A phenylalanine on a surface loop marked this site on the target, a clan AA aspartic protease from Archaeoglobales. Nearby strands carried further aromatic residues, along with acidic and basic ones. The binder was a helical miniprotein of 64 residues.

Target sequence: MKFFPLVEFPCLGIKVENAFTGKRYPESGEVVAIIDTGYEGFLMLPEDIFTQLEFSKLSMSERTLLMPDGRILKTKGTYGFVIVNDYRVDGFIETSEIGEVILGLEFLSNFRITFDFCLKRLEIDTC

Starting binder sequence: SDFFVRLLKYLAEETNDEFALESVEALRRAKTREEIYEVWVEARDRFFGKEDFEKKMQEVLRER

Predicted structure:
Amino acid sequence: MKFFPLVEFPCLGIKVENAFTGKRYPESGEVVAIIDTGYEGFLMLPEDIFTQLEFSKLSMSERTLLMPDGRILKTKGTYGFVIVNDYRVDGFIETSEIGEVILGLEFLSNFRITFDFCLKRLEIDTC
Amino acid sequence: SDFFVRLLKYLAEETNDEFALESVEALRRAKTREEIYEVWVEARDRFFGKEDFEKKMQEVLRER
């Protein structure tokens, strides 16, 4: 079980890795990812980060997502890794017009996660 | 997901490459996601740049 600070909204520090080139973002430290249970996918990236990781050089698949506001969102993506502290998880990493780094239900389904607002922390454990 | 496991198994079956076959055996012994990642990194480092490996990797990326 690992503990993470819960500031004002659910988020995690992560690194992202291209499985074929080994390229990582960020090169040092972590990027903040929003935890959004309304997003059904694994990881959404802004297009500039997605391109910097060289995912655009790989064959990609398209997905169609239904957003919480009722919009239909078209994405494109491929498989890669997300690194959270000691945990490495593979999944479909995609990009769209949304300029946020977002972790969704496909990511969360790898863990038992507890939001403790009294202690201001996230508790993450493997199932 | 099981994507990288499926990729390595596909490559071993299509190429009969000794390292690909060893990688599949290592995957059978792996018990954690970290161990699977370590097998993937070693396979990538040994096969990256070989024409057949890259073609097969791209074919599996397109598969549903």
């Amino acid at each position: 079980m690992k503990f993470f600070p819960l500031v004002e909204f659910p988020c995690l520090g992560i690194k992202v890795e291209n499985a074929f080139t080994g390229k990582r973002y960020p090169e040092s430290g972590e990027v903040v990812a929003i935890i959004d249970t309304g997003y059904e996918g694994f990881l959404m990236l802004p297009e500039d980060i997605f391109t910097q990781l060289e995912f655009s050089k790989l064959s990609m698949s398209e997905r169609t997502l239904l957003m919480p506001d009722g919009r239909i969102l078209k994405t494109k993506g491929t498989y890669g890794f997300v690194i959270v502290n000691d945990y490495r998880v593979d999944g479909f990493i995609e990009t769209s017009e949304i300029g946020e780094v977002i972790l969704g239900l496909e990511f969360l389904s790898n863990f038992r996660i507890t939001f403790d607002f009294c202690l201001k922390r996230l508790e993450i454990d493997t199932c | 997901s099981d994507f990288f496991v499926r990729l390595l198994k596909y490559l071993a079956e299509e190429t009969n490459d000794e390292f690909a076959l060893e990688s599949v055996e290592a995957l059978r012994r792996a018990k954690t996601r970290e161990e699977i990642y370590e097998v993937w990194v070693e396979a990538r480092d040994r096969f990256f740049g070989k024409e057949d490996f890259e073609k097969k990797m791209q074919e599996v990326l397109r598969e549903r």

Every structure and effect described here was computed, with each outcome resting on a model's assessment of the interface and none on a measurement. At the outset, the binder's first and third helices lay against the target's loop residues A19 and F20 and its strand residues Y79, F81, R88 and D90. Each new design was made from, and compared with, the best so far, called the working design.

## Design 1: F4Y and Y37F

F4Y added a hydroxyl to a first-helix ring that packed against the target's A19, Y79, F81 and D90. Y37F removed one from a third-helix ring that touched the target's F81 and R88 and hydrogen-bonded to its E17. Predicted binding was weaker, and the model could not place the binder reliably. Crowding at position 4 or the lost hydrogen bond at 37 could have been responsible.

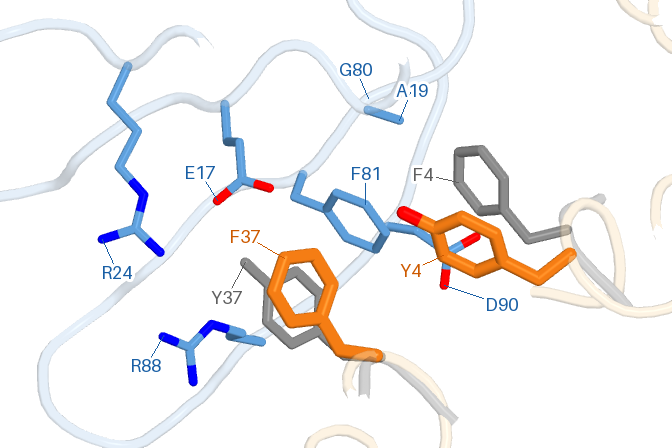
F4Y and Y37F laid onto the earlier pose near the target's E17, A19, F81 and D90, with old side chains gray, new ones orange and target residues blue. Only one of the repeated predictions is pictured each time, with dashes for its possible hydrogen bonds; only those that persist from model to model count as bonds in the text.

## Design 2: R44M and L61Y

The binder's R44, in the third helix, lay against the target's F20 and hydrogen-bonded to the backbone of its A19. L61, in the fourth helix, only grazed the target's S59, S61 and T78. Together, R44M and L61Y were predicted to diminish binding, leaving the complex uncertain. Methionine could not donate arginine's hydrogen bond, though the bulkier tyrosine may also have mattered.

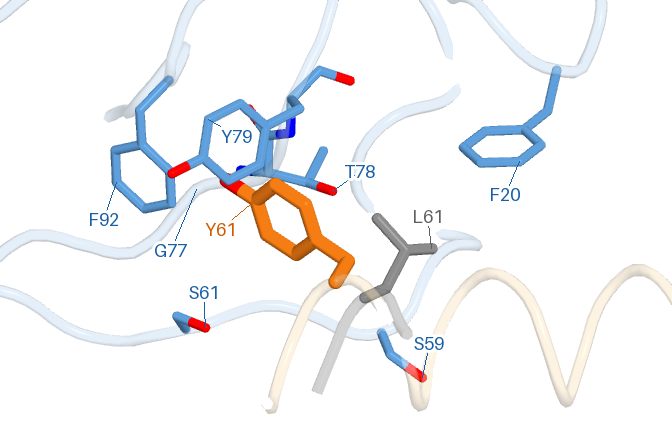
L61Y laid onto the earlier pose near the target's S59, S61, T78 and Y79.

## Design 3: S1R and F3D

S1R replaced the binder's terminal serine, which hydrogen-bonded to the target's D90, and F3D replaced a ring resting on the target's Y79. This design was less likely to bind, by the model, and had no dependable pose. Aspartate removed aromatic surface and brought negative charge near the target's D90, both plausible costs, but its effect could not be separated from the arginine's.

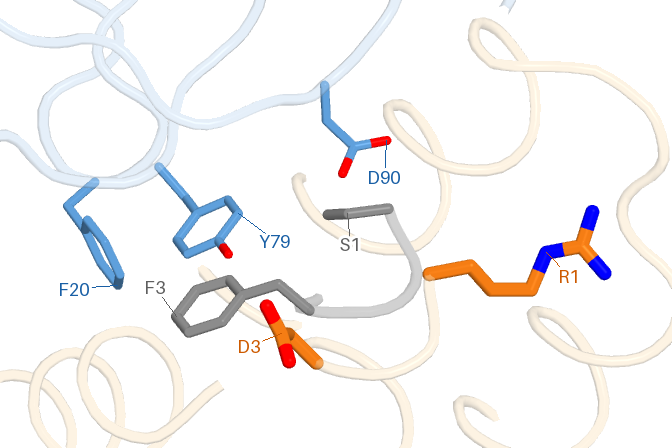
S1R and F3D laid onto the earlier pose beside the target's F20, Y79 and D90.

## Design 4: F48G and M57I

The binder's F48, in a loop, and M57, in the fourth helix, both touched the target's F20. With F48G and M57I, predicted binding was about the same, and neither was kept. Glycine made no lasting contact, but isoleucine still met F20, as the binder's F3 now did too. The binder's R33 also reached the target's V89 and N110. These contacts may have offset the missing ring.

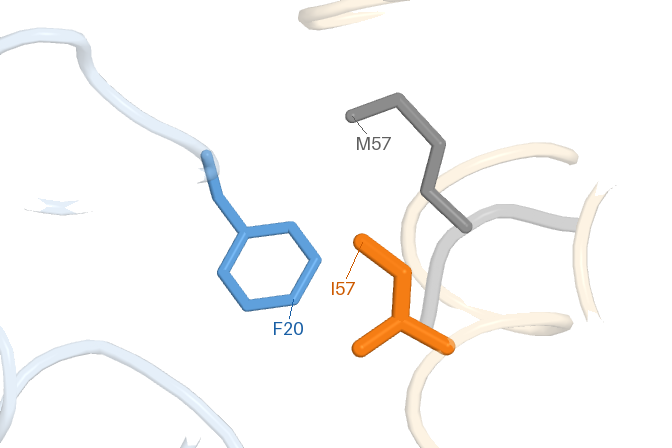
M57I beside the target's F20.

## Design 5: F3G

F3G alone removed the binder side chain that packed on the target's Y79. The substitution was predicted to diminish binding, and no reliable pose emerged. Here the cost belonged to position 3. Glycine offered Y79 no side chain, and its flexibility may also have loosened the start of the first helix.

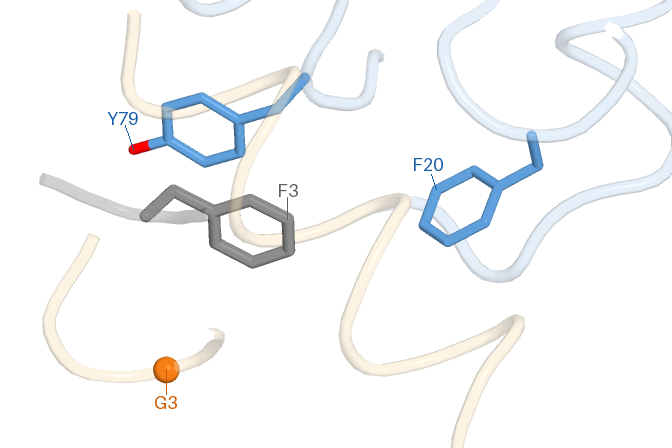
F3G laid onto the earlier pose near the target's F20 and Y79.

## Design 6: S1R and F4H

S1R again replaced the serine bonded to the target's D90, while F4H altered the ring lying among its A19, Y79, F81 and D90. Predicted binding was weaker, with the binder's placement in doubt. A smaller, polar ring probably suited this largely hydrophobic patch less well, although arginine at position 1 remained a possible cause.

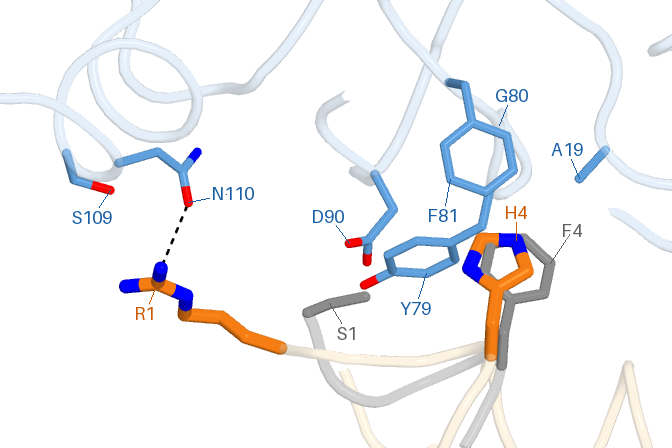
F4H and S1R with the target's A19, Y79, F81 and D90.

## Design 7: S1V and R44K

S1V and R44K replaced residues that hydrogen-bonded to the target's D90 and A19 backbone, respectively; R44 also touched its F20. The pair left predicted binding essentially unchanged and was not retained. Valine bonded to D90 through its backbone, so the serine hydroxyl seemed dispensable. Lysine stayed against F20 without the bond to A19, while the binder's E54 gained hydrogen bonds to the target's S59. Losing arginine's bond was therefore unlikely to explain design 2 by itself.

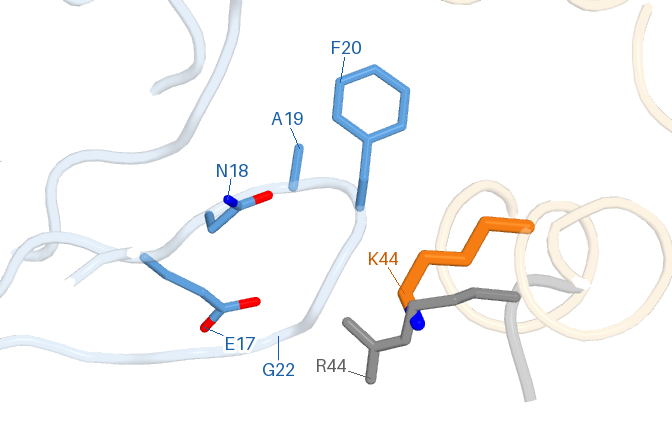
R44K beside the target's N18, A19 and F20.

## Design 8: F3H and R33K

F3H changed the ring on the target's Y79, and R33K changed a third-helix residue that only brushed its R88, V89, D90 and N110. By the model, this design was about as likely to bind, so the working design stood. Histidine still packed on Y79 and added a hydrogen bond to D90, and lysine bonded to N110, but the binder's E34 lost its salt bridge to R88. Set beside glycine and aspartate, histidine suggested that position 3 needed a ring but could accept a polar one.

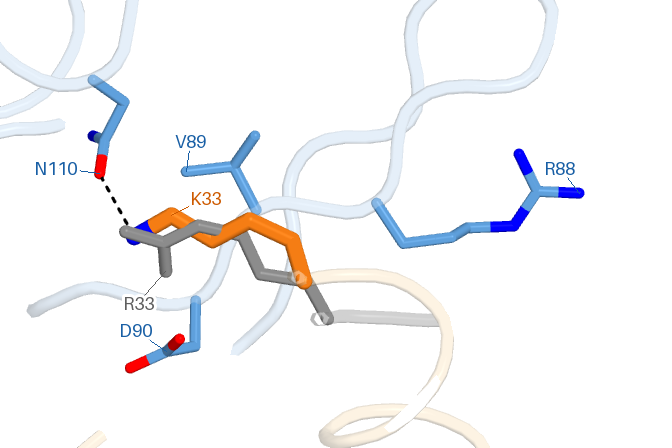
R33K with the target's R88, V89, D90 and N110.

## Design 9: F4M and W40I

F4M replaced the ring in the target's A19, Y79 and F81 patch. W40I replaced a third-helix tryptophan that covered the target's A19, F20 and F81 and hydrogen-bonded to the A19 backbone. The design was less likely to bind, by the model, which settled on no trustworthy arrangement. Removing both rings probably left this surface poorly covered, and isoleucine could not supply the indole's hydrogen bond.

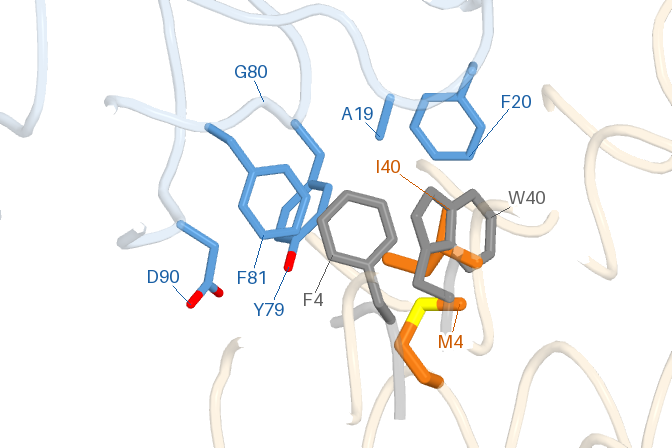
W40I and F4M near the target's A19, F20, Y79 and F81.

## Design 10: F4W and R44Y

F4W enlarged the ring next to the target's Y79 and F81, and R44Y put a ring where arginine had met its A19 and F20. These substitutions were predicted to diminish binding and gave no clear pose. Tryptophan may have been too large for the space. Every replacement of the binder's F4 had accompanied weaker predicted binding, suggesting a close fit, though none was tested alone.

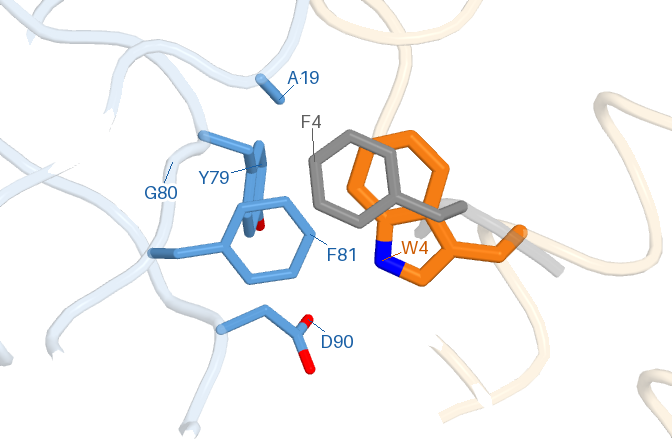
F4W laid onto the earlier pose among the target's A19, Y79, G80, F81 and D90.

## Design 11: Q58V and L61V

Q58V and L61V shortened fourth-helix residues that made only glancing contact around the target's S59. Predicted binding held roughly level, and the pair was set aside. The binder's V58 packed on S59 while V61 fell out of steady contact, and small gains and losses appeared elsewhere. This edge of the interface seemed tolerant of smaller side chains.

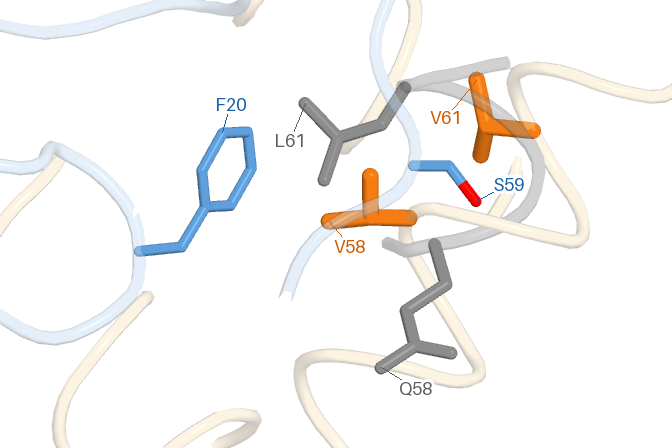
L61V and Q58V near the target's F20 and S59, with the old binder laid onto the new pose.

## Design 12: L27M and V41D

Neither L27, in the binder's second helix, nor V41, in its third, was in regular contact with the target. With L27M and V41D, predicted binding was stronger, and this became the working design.

Methionine stayed out of contact, but aspartate formed a salt bridge with the target's R88, despite lying near its negatively charged E17. The binder's E34 gave up its own bridge to R88, Y37 shifted its hydrogen bonding from the target's E17 to D90, and R33 engaged the target's V89 and N110. The new charge pair was the likelier cause, although L27M could have contributed indirectly.

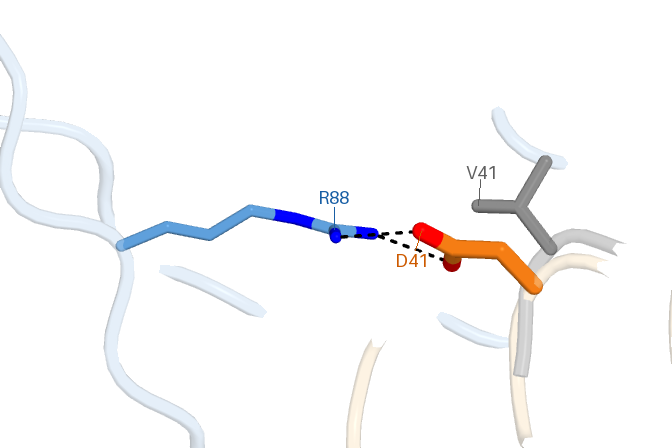
V41D and the target's R88.

## Design 13: Y37L and L61E

The binder's Y37 now packed on the target's F81, V89 and D90 and hydrogen-bonded to both the backbone and side chain of D90, while L61 rested on the target's S59. Y37L with L61E made the design much less likely to bind, by the model, and its pose became unreliable. Leucine lacked both ring and hydroxyl, a plausible explanation, though the added charge at 61 may have shared the cost.

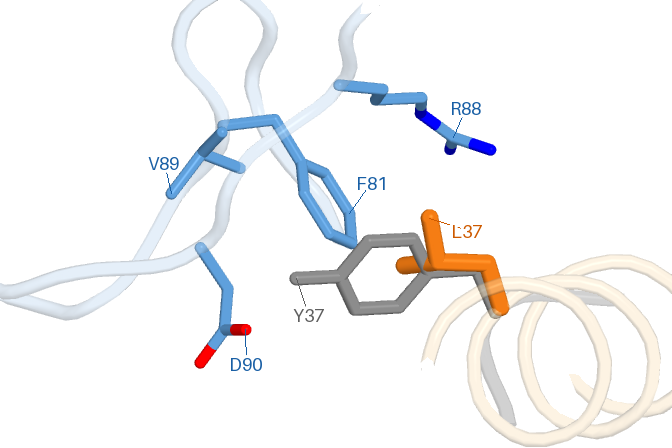
Y37L near the target's F81, R88, V89 and D90.

## Design 14: R33H

R33H shortened a side chain that packed on the target's V89 and N110 and hydrogen-bonded to N110. It was predicted to make little difference to binding and was not adopted. Histidine only skimmed the target's Y87 and N110, while the binder's F4 and Y37 gained some packing. Arginine's contacts at this edge thus appeared replaceable.

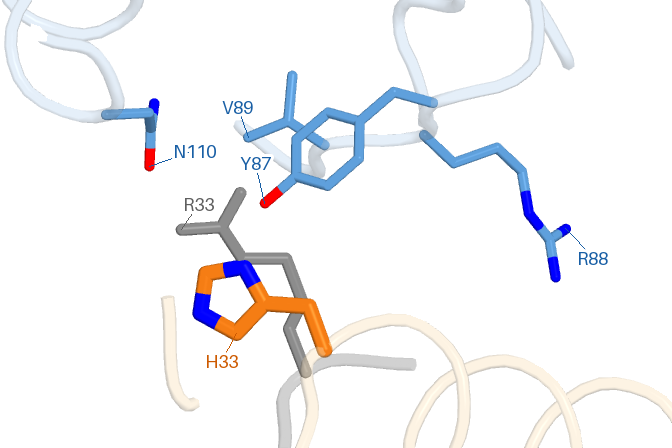
R33H with the target's Y87, R88, V89 and N110.

## Design 15: E34Q

E34Q neutralized a third-helix glutamate that no longer had a steady partner on the target. The substitution was predicted to boost binding and joined the working design. Glutamine packed on the target's Y87 and hydrogen-bonded to the backbone of its R88, and the binder's F4 gained contact with the target's F20 and Y79. An amide can donate a hydrogen bond where a carboxylate cannot, which probably suited the strand's backbone once the binder's D41 had taken over the charge pairing.

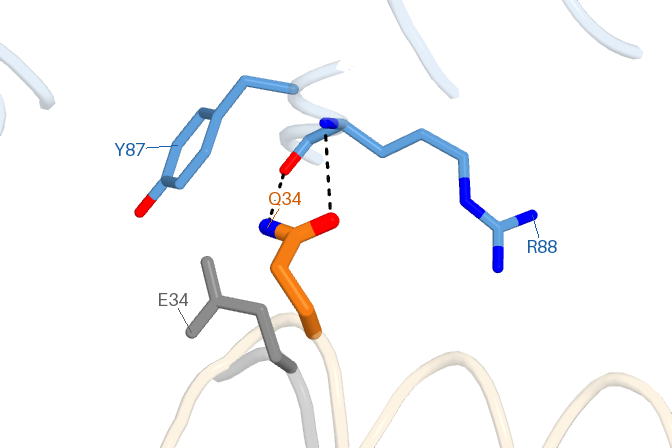
E34Q beside the target's Y87 and R88.

## Design 16: Y37H and D41F

Y37H changed the tyrosine that lay across the target's F81, R88 and V89 and bonded to its D90. D41F replaced the aspartate paired with R88. Predicted binding was far weaker, and the model found no convincing complex. Phenylalanine could not form the salt bridge, and histidine was probably too short to reproduce tyrosine's bonds. Either loss might have sufficed.

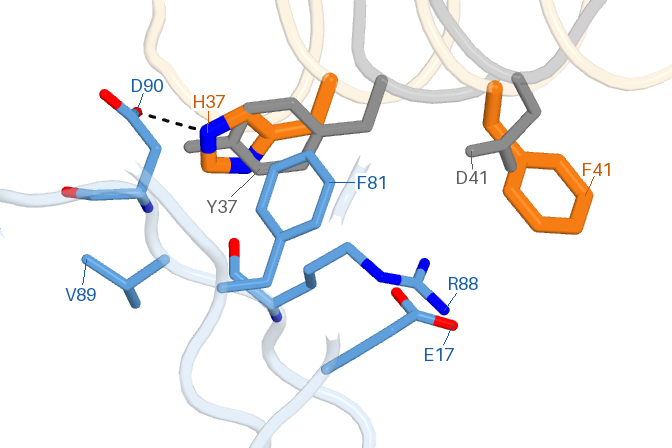
Y37H and D41F near the target's E17, F81, R88 and D90.

## Design 17: D2S and L11I

D2S altered the binder's N-terminal loop and L11I its first helix, where neither original residue had a lasting contact with the target. The pair was predicted to boost binding greatly, and both were carried forward.

The new serine hydrogen-bonded to the target's D90 in place of the binder's S1. The backbone of the binder's F3 also bonded to D90, and F4 gained packing on the target's G80. Exchanging a negative charge for a hydrogen-bond donor probably let the helix end settle against this aspartate. Isoleucine remained out of contact, but an effect within the binder could not be excluded.

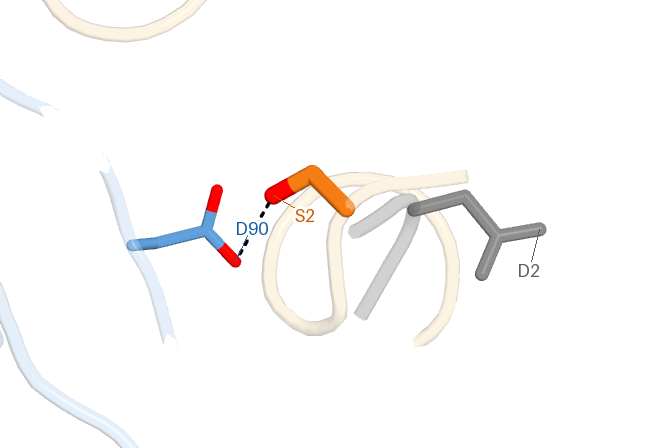
D2S and the target's D90.

## Design 18: E54D and R64Q

E54D shortened a fourth-helix glutamate that by now hydrogen-bonded to the target's S59, and R64Q neutralized the terminal arginine, which just brushed the target's Y79. This design was more likely to bind, by the model, and became the working design. Aspartate lost the bonds and barely reached S59, while glutamine remained at the fringe of Y79. The contacts did not explain the gain.

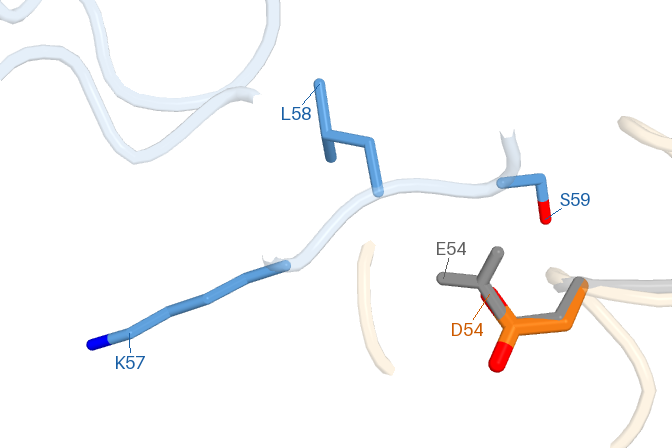
E54D near the target's K57, L58 and S59.

## What the predictions favored

Design 18 was the best overall, with a confidently modelled interface and far stronger predicted binding than the start. It carried D2S, L11I, L27M, E34Q, V41D, E54D and R64Q.

Final binder sequence: SSFFVRLLKYIAEETNDEFALESVEAMRRAKTRQEIYEVWDEARDRFFGKEDFDKKMQEVLREQ

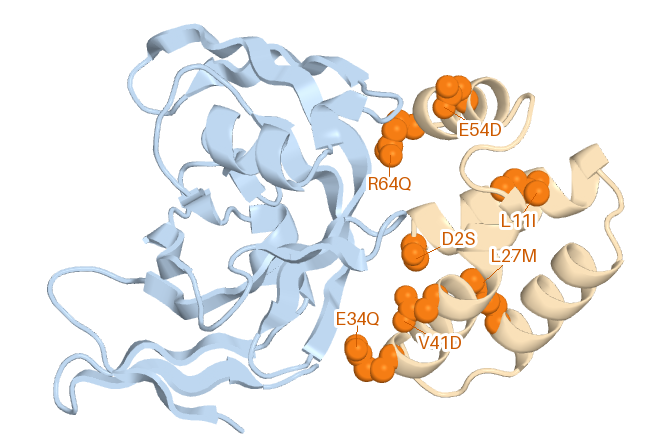
The final complex, with the target pale blue, the binder pale orange and side chains that differ from the start shown as orange spheres.

The predictions favored aromatic cover for the target's A19, F20, Y79 and F81. In the binder, this meant a ring at position 3, phenylalanine at 4 and tryptophan at 40, with L7, F48, F53 and M57 also surrounding F20. A long basic side chain suited position 44, beside the same loop.

Along the target's strand from Y87 to D90, they favored matched polar partners: glutamine at binder position 34 for the R88 backbone, aspartate at 41 for the R88 charge, and tyrosine at 37 and serine at 2 for D90. Binder positions 33, 48 and 58 appeared more forgiving.

The predictions argued against glycine at position 3, acidic residues at the binder's N-terminal end near the target's D90, and replacement of the binder's F4, Y37, W40 or D41. Apart from the glycine, these cautions came from paired substitutions, so the part played by each position remained an inference.